A surface that mixes charged side chains with exposed hydrocarbon poses a double problem: a partner must cover the nonpolar groups without leaving the charges stranded from water. The site on the RNA polymerase sigma-70 ECF-like protein of Rhodopirellula baltica was such a surface, mostly helical, with arginines threaded among leucines and aromatic rings. All structures and outcomes described here were computed, not measured.

Target sequence: MAGSQATIEDDEMVALIAKHQPMLRAVIRSMVPGYVSGHSDGDDVLQETNMVLWQKRATFEPGSSFPAWAATVARLQVMAWRKRSVAHRAMTLDDDALIEKIASRAAELADDMDQRREALRHCLAGLTAEQRELVQQRYFSKESLVDYAAQRGLTYPTLKKNLERVRTRLRKCVRLRLAAEAS

Starting binder, a 66-residue miniprotein: DDEELRRELEELRLSKIVLILDLDEDFPPPGNDREREVILKLFQSEAEYFEEQIEFLEEILRERSR

Modelled complex:
Amino acid sequence: MAGSQATIEDDEMVALIAKHQPMLRAVIRSMVPGYVSGHSDGDDVLQETNMVLWQKRATFEPGSSFPAWAATVARLQVMAWRKRSVAHRAMTLDDDALIEKIASRAAELADDMDQRREALRHCLAGLTAEQRELVQQRYFSKESLVDYAAQRGLTYPTLKKNLERVRTRLRKCVRLRLAAEAS
Amino acid sequence: DDEELRRELEELRLSKIVLILDLDEDFPPPGNDREREVILKLFQSEAEYFEEQIEFLEEILRERSR
Repeated sequence: MAGSQATIEDDEMVALIAKHQPMLRAVIRSMVPGYVSGHSDGDDVLQETNMVLWQKRATFEPGSSFPAWAATVARLQVMAWRKRSVAHRAMTLDDDALIEKIASRAAELADDMDQRREALRHCLAGLTAEQRELVQQRYFSKESLVDYAAQRGLTYPTLKKNLERVRTRLRKCVRLRLAAEAS
Repeated sequence: DDEELRRELEELRLSKIVLILDLDEDFPPPGNDREREVILKLFQSEAEYFEEQIEFLEEILRERSR
């Protein structure tokens, strides 16, 4: 590890590939039907993508966006899969543009996720304990909001209105913090 | 070790909320129903991953509290 910037270490590349499996899987499964026929074409494309990432790891420029590079490889593998299958020749000519948009969006999300989590953590700290409990109930509880409202003597419409206000406040707060840190 | 698992659990929970907050307003699909469906699948697939990991870590932490 003599500080060479020409290539990335093998152990670090393995970690990067593993870290980004959710993004790669999401990109591939959004464009490769996995549930229509019960076959695993999406899993095959993902495995092939991982193999190409490893084989071409020397072409990854350290310091650049790994999610963007990996999403490009995934996009190319989806496009190659589509060309191999006669069943997919009936797909619309807009599919290539859609694959590019999806891969780009997924890569942007992956690049920004750490910053978005930190912004959200800060914004959640600005909520009251009651508001934070409402967020916990909405996103992580198995109980219905109707049951939760009844427990607290609230109507369901009042609870929904309160939740929407908290959601809007959080979204605005996160956006402002990301914009401030982008400079 | 338990502290590191709890930190990882918090990170997963924040990631899930970030995805859900981002879905409704920062990324409205254009008027193409097919594009909308694919974008929704992307976010749903990633959110399901985080939910699975959250449930897994919650179970580990629950077992260790005995």

The binder met the target with two helices. Each variant was made from the best design so far, called the template, and compared with it. Edits came in pairs, so their separate contributions could only be inferred.

The first variant combined V18A and L21V, which lowered predicted affinity relative to the template. On the first helix, V18 had rested against the target's M113, R116 and L120, and L21 against its R167, with a backbone hydrogen bond to its R171. No reliable placement emerged for the variant, but both side chains were shorter and may have left hydrocarbon uncovered.

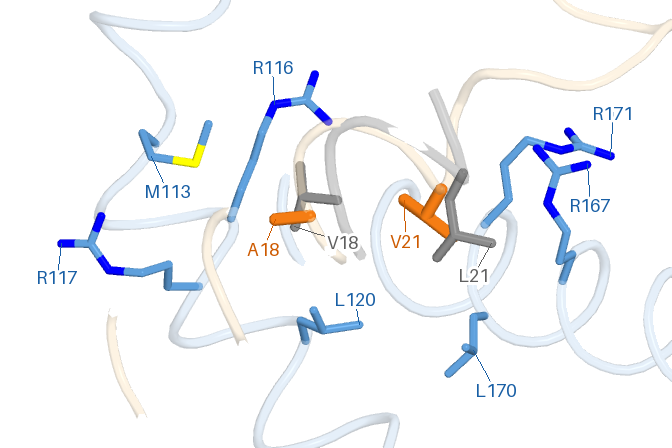
L21V and V18A near target M113, L120, R167 and R171, with old side chains in gray, new ones in orange and target residues in blue. In every panel, a dashed line is a polar contact in that particular model; the discussion ignores those that don't recur across predictions.

With K16V and R34H in place, the binder was predicted to underperform the template. K16 had donated a hydrogen bond to the backbone of the target's Y139, which a valine side chain cannot do. On the second helix, R34 had formed a salt bridge with the target's D95, whereas histidine only grazed its L93 and L98. Either polar loss could have mattered.

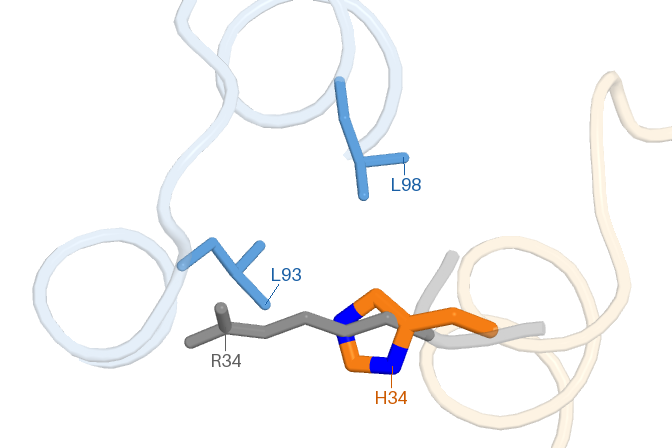
R34H near target L93 and L98, with the old binder overlaid on the new pose.

The R13T and E25M changes seemed to hurt modelled binding. Threonine retained the contact with the target's F140 and added its Y139, while methionine lay against its R171 as glutamate had. The local contacts offered little explanation, although the binder moved and its I39 left the target's I102.

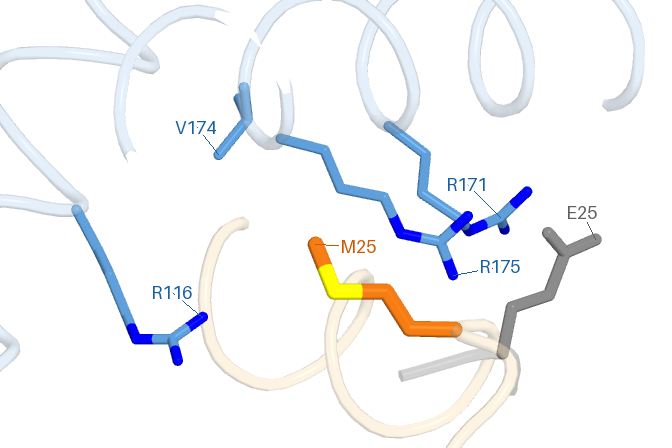
E25M beside target R171, V174 and R175, with the old binder overlaid.

Against the same template, R34L with K41E reduced predicted affinity. Leucine gave up the salt bridge to the target's D95 and merely brushed its M91, while binder position 41 had no lasting contact in either form. This second setback after replacing R34 suggested that its charge pair was useful.

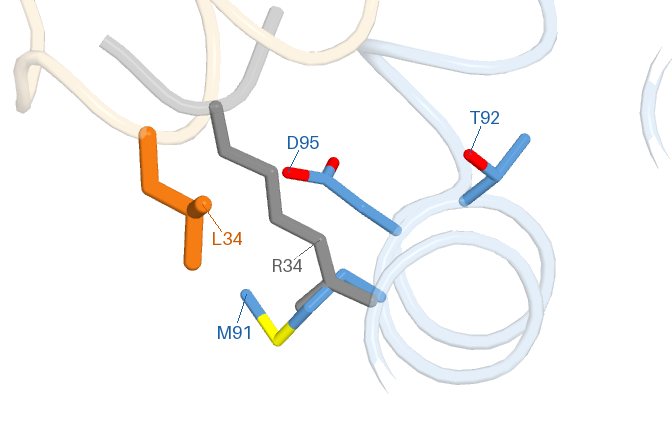
R34L near target M91, T92 and D95.

Carrying E37R and I54M, the binder fell short of the template in the prediction. On the second helix, E37 had lacked a steady partner and I54 had only skimmed the target's F140. The variant could not be placed with confidence, and such sparse contacts did not explain why.

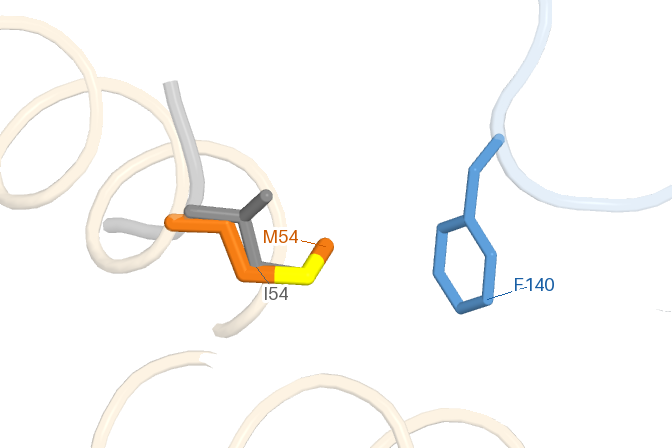
I54M beside target F140, with the variant laid onto the earlier pose.

The I20L and L42F changes appeared to help predicted binding greatly. L20 met the target's Y139 just as isoleucine had. L42 had touched the target's A26, V27, I102 and A106; in the rearranged complex F42 kept only I102, while the binder's F43 reached A106. The larger ring may have seated the second helix better, but the contacts did not account for so large a gain. Both edits were carried forward as the new template.

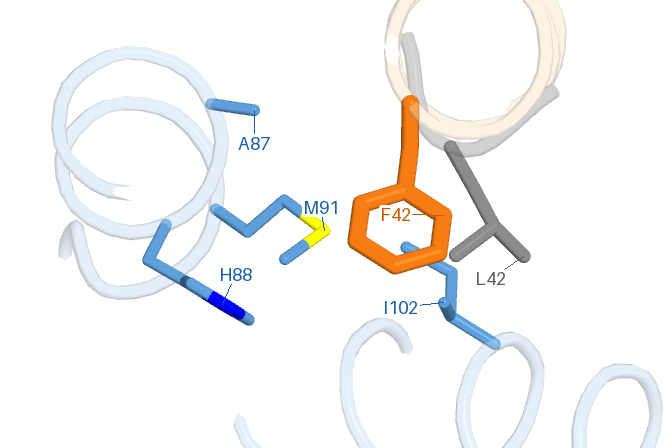
L42F among target A87, H88, M91 and I102, with the old binder overlaid.

Measured against this template in the model, V18Y with Y49L lowered predicted affinity. Y18 reached the target's L120 and V174 and hydrogen-bonded to its R116, and L49 found its P33 where tyrosine had been unengaged. Added contact thus brought no benefit. Together with the alanine variant, this hinted that position 18 suited a side chain of about valine's size.

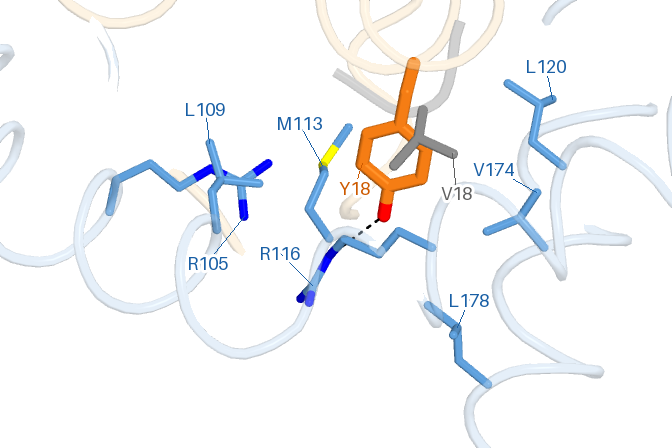
V18Y among target M113, R116, L120 and V174.

With K16E and L21Q, the binder was predicted to perform far below the template. K16 had bonded to the backbone of the target's Y139 and leaned on its F140, while L21 had nestled among its R167, L170 and R171. No dependable complex was obtained. Glutamate cannot donate that hydrogen bond, and a polar amide probably replaced leucine poorly against the hydrocarbon stems of the arginines.

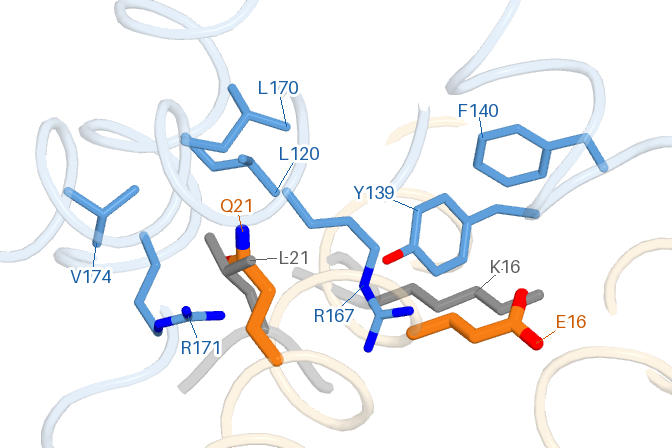
L21Q and K16E near target Y139, F140, R167, L170 and R171.

The D22R and E52Y changes seemed to do little to predicted binding. Binder position 22 traded its salt bridge with the target's R105 for one with its D112 and lay along its L109, but brought a positive charge close to its R116. Y52 newly touched the target's A80. Gains and penalties may have cancelled, and the template stood.

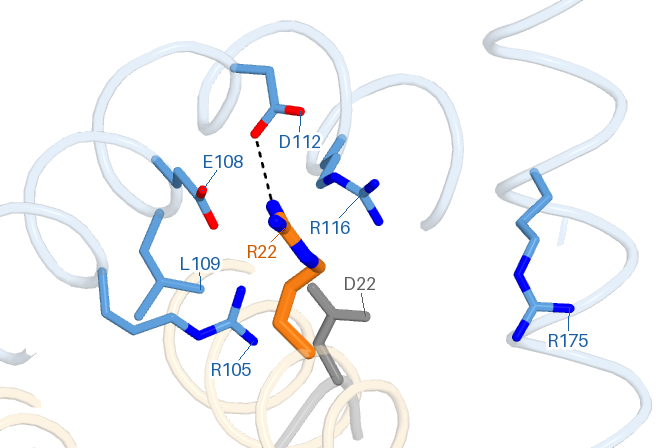
D22R among target R105, L109, D112 and R116.

D26S with E52R kept predicted affinity near the template's level. Serine lost the salt bridge to the target's R175, while R52, at a previously idle position, hydrogen-bonded to the backbone of its S30 and touched its M31. The lost bridge was apparently either dispensable or compensated, and neither edit was retained.

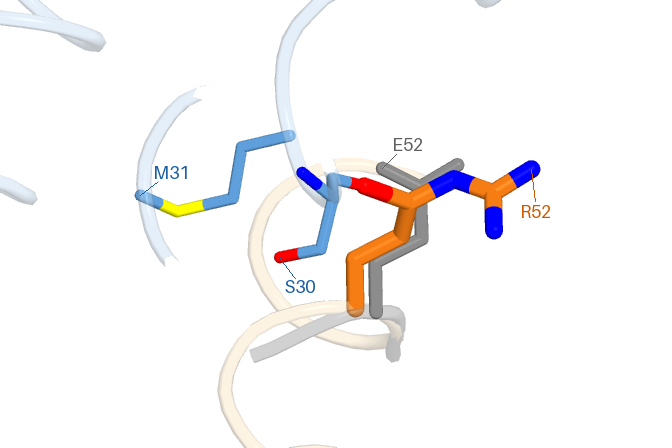
E52R beside target S30 and M31, with the old binder overlaid.

With E11F and E48N, the binder roughly matched the template in the prediction. Phenylalanine exchanged salt bridges to the target's R117 and R121 for packing against R117, and asparagine dropped a faint contact with its K83. A ring lying along an arginine may have made up for the ion pairs, but the template remained.

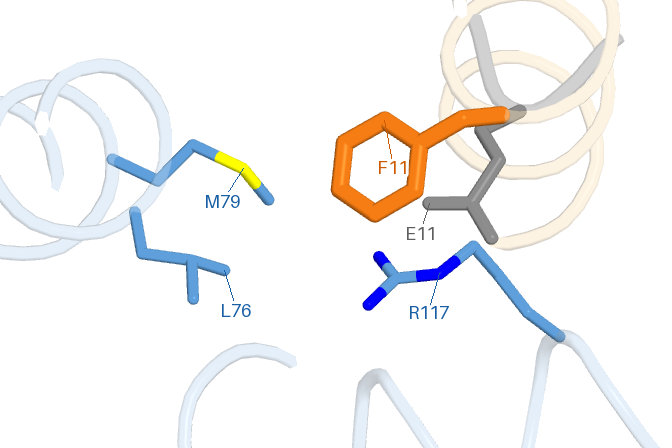
E11F with target L76, M79 and R117, with the old binder overlaid.

The F43D and I60S changes likewise left modelled binding about the same, and were not kept. F43 had covered the target's R105 and A106, whereas aspartate paired with the charge of R105. Binder position 60 stayed clear of the target. Arginine offers both a nonpolar stem and a charged tip, which may explain why such different partners were tolerated.

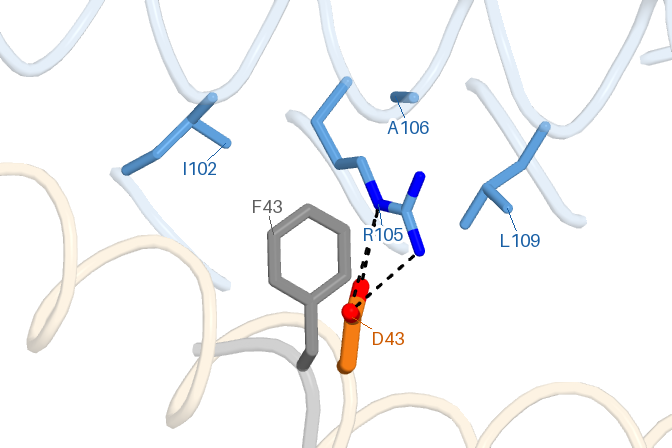
F43D among target I102, R105, A106 and L109.

R13A with L14Y lowered predicted affinity sharply from the template's level. Alanine still touched the target's F140, and tyrosine kept leucine's contacts with its R117, L120 and R121 while adding its L124. However, the binder shifted and its L21 left the target's R171. The bulky ring may have displaced the first helix, although both variants lacking R13 had now fared worse.

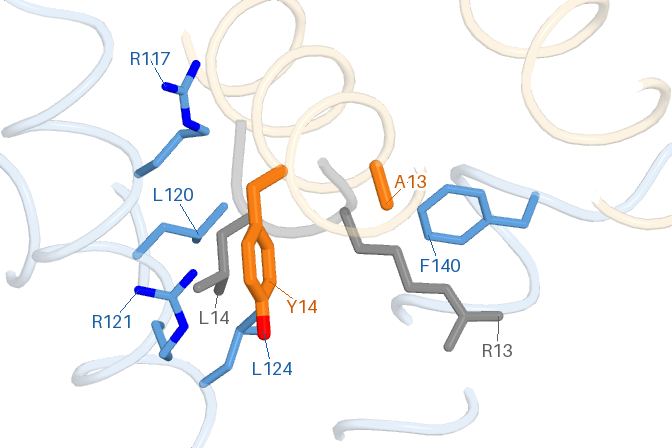
L14Y and R13A near target R117, L120, R121, L124 and F140.

With D1E and L57E, the binder was expected to underperform the template. Neither position, at the chain's start or on the second helix, held the target before or after, and the binder's E25 slipped off the target's R171. The cause was unclear; replacing leucine with a charge might have disturbed the binder's own helix packing.

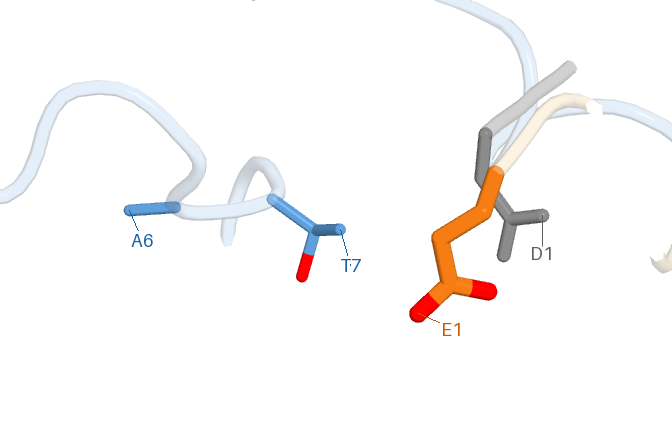
D1E near target A6 and T7.

The K16R and D22E changes appeared to weaken predicted binding. R16 preserved the hydrogen bond to the target's Y139 but lost contact with its F140. E22 bridged the target's R105 and R116 and touched its L109, yet the binder's L21 and E25 both left the target's R171. The extra salt bridge may not have repaid the lost packing.

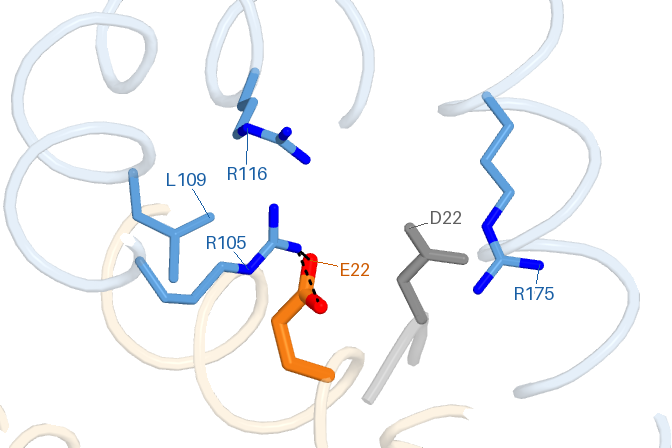
D22E among target R105, L109 and R116.

D22Q with E46Y raised predicted affinity above the template's. Glutamine gave up the salt bridge to the target's R105, but lay against R105 and L109 and hydrogen-bonded to R116, while the binder's D26 took over the bridge. On the second helix, where E46 had found no steady partner, tyrosine covered the target's P22, M23 and A26. Either the neutral amide or this new nonpolar contact could have supplied the gain, and both edits entered the template.

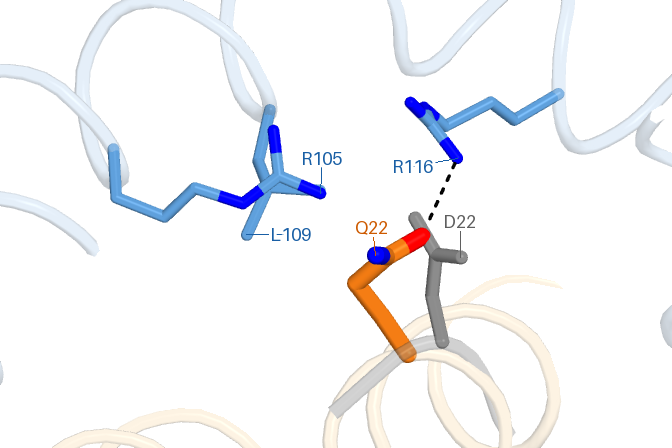
D22Q among target R105, L109 and R116, with the old binder overlaid.

With L14D and I54P, the binder fell far short of the new template in the prediction. Aspartate lost leucine's hold on the target's R117, L120 and R121, and proline no longer reached its F140. A short carboxylate is a poor cover for hydrocarbon, even between arginines, and proline tends to break helices, so either edit could have been costly.

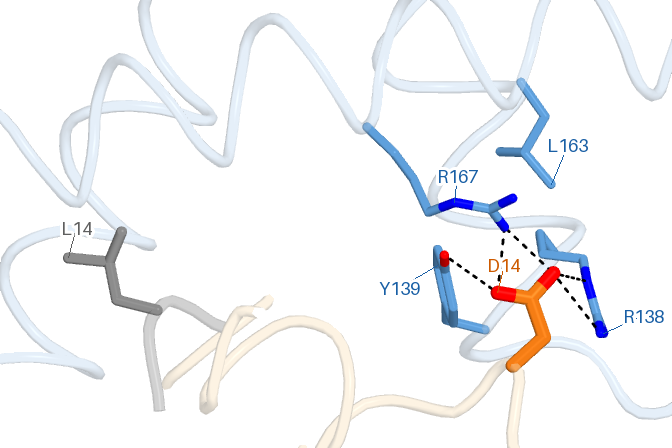
L14D with target R138, Y139, L163 and R167, with the old binder overlaid.

The D24Q and I54V changes seemed to hurt predicted binding. D24 had formed salt bridges with the target's R167 and R171, which glutamine reduced to neutral hydrogen bonds. The shorter valine lost touch with the target's F140. Weaker charge pairing and thinner packing were both plausible causes, and the template was kept.

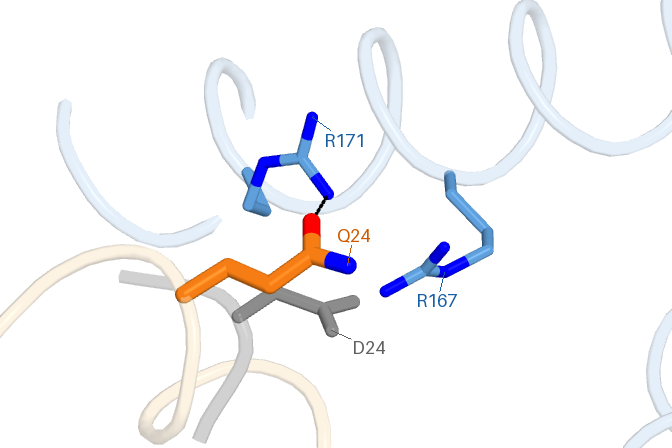
D24Q beside target R167 and R171.

The best design therefore carried I20L, L42F, D22Q and E46Y. Its interface was modelled with confidence, and it was predicted to bind far better than the starting binder.

Final sequence: DDEELRRELEELRLSKIVLLLQLDEDFPPPGNDREREVILKFFQSYAEYFEEQIEFLEEILRERSR

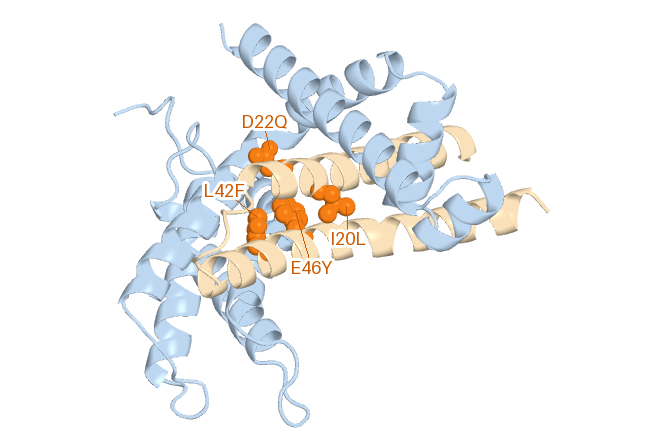
The whole final complex, with the target in pale blue, the binder in pale orange and the side chains changed from the start as orange spheres.

The predictions favored a first helix with closely fitted aliphatic side chains. Binder L14, I17 and V18 surrounded the target's L120, L20 met its Y139, and L21 lay against its R167, L170 and R171. On the second helix, the favored design placed aromatic rings on nonpolar patches, F42 against the target's A26, V27, I102 and A106, and Y46 against its P22, M23 and A26, with I54 reaching its F140.

Among polar groups, the predictions favored binder K16 at the backbone of the target's Y139, R13 by its Q136 and F140, a neutral Q22 by its R116, an acidic D24 between its R167 and R171, and a basic R34 opposite its D95. Binder positions 11, 26, 43 and 52 appeared more forgiving. The changes to avoid, with the caution that none was tested alone, were shrinking or enlarging V18, shortening L21, putting polar or bulky groups in place of the leucines at 14 and 21, and replacing R13, K16, R34 or I54. On this arginine-rich surface, the models rewarded fit against hydrocarbon more consistently than additional salt bridges.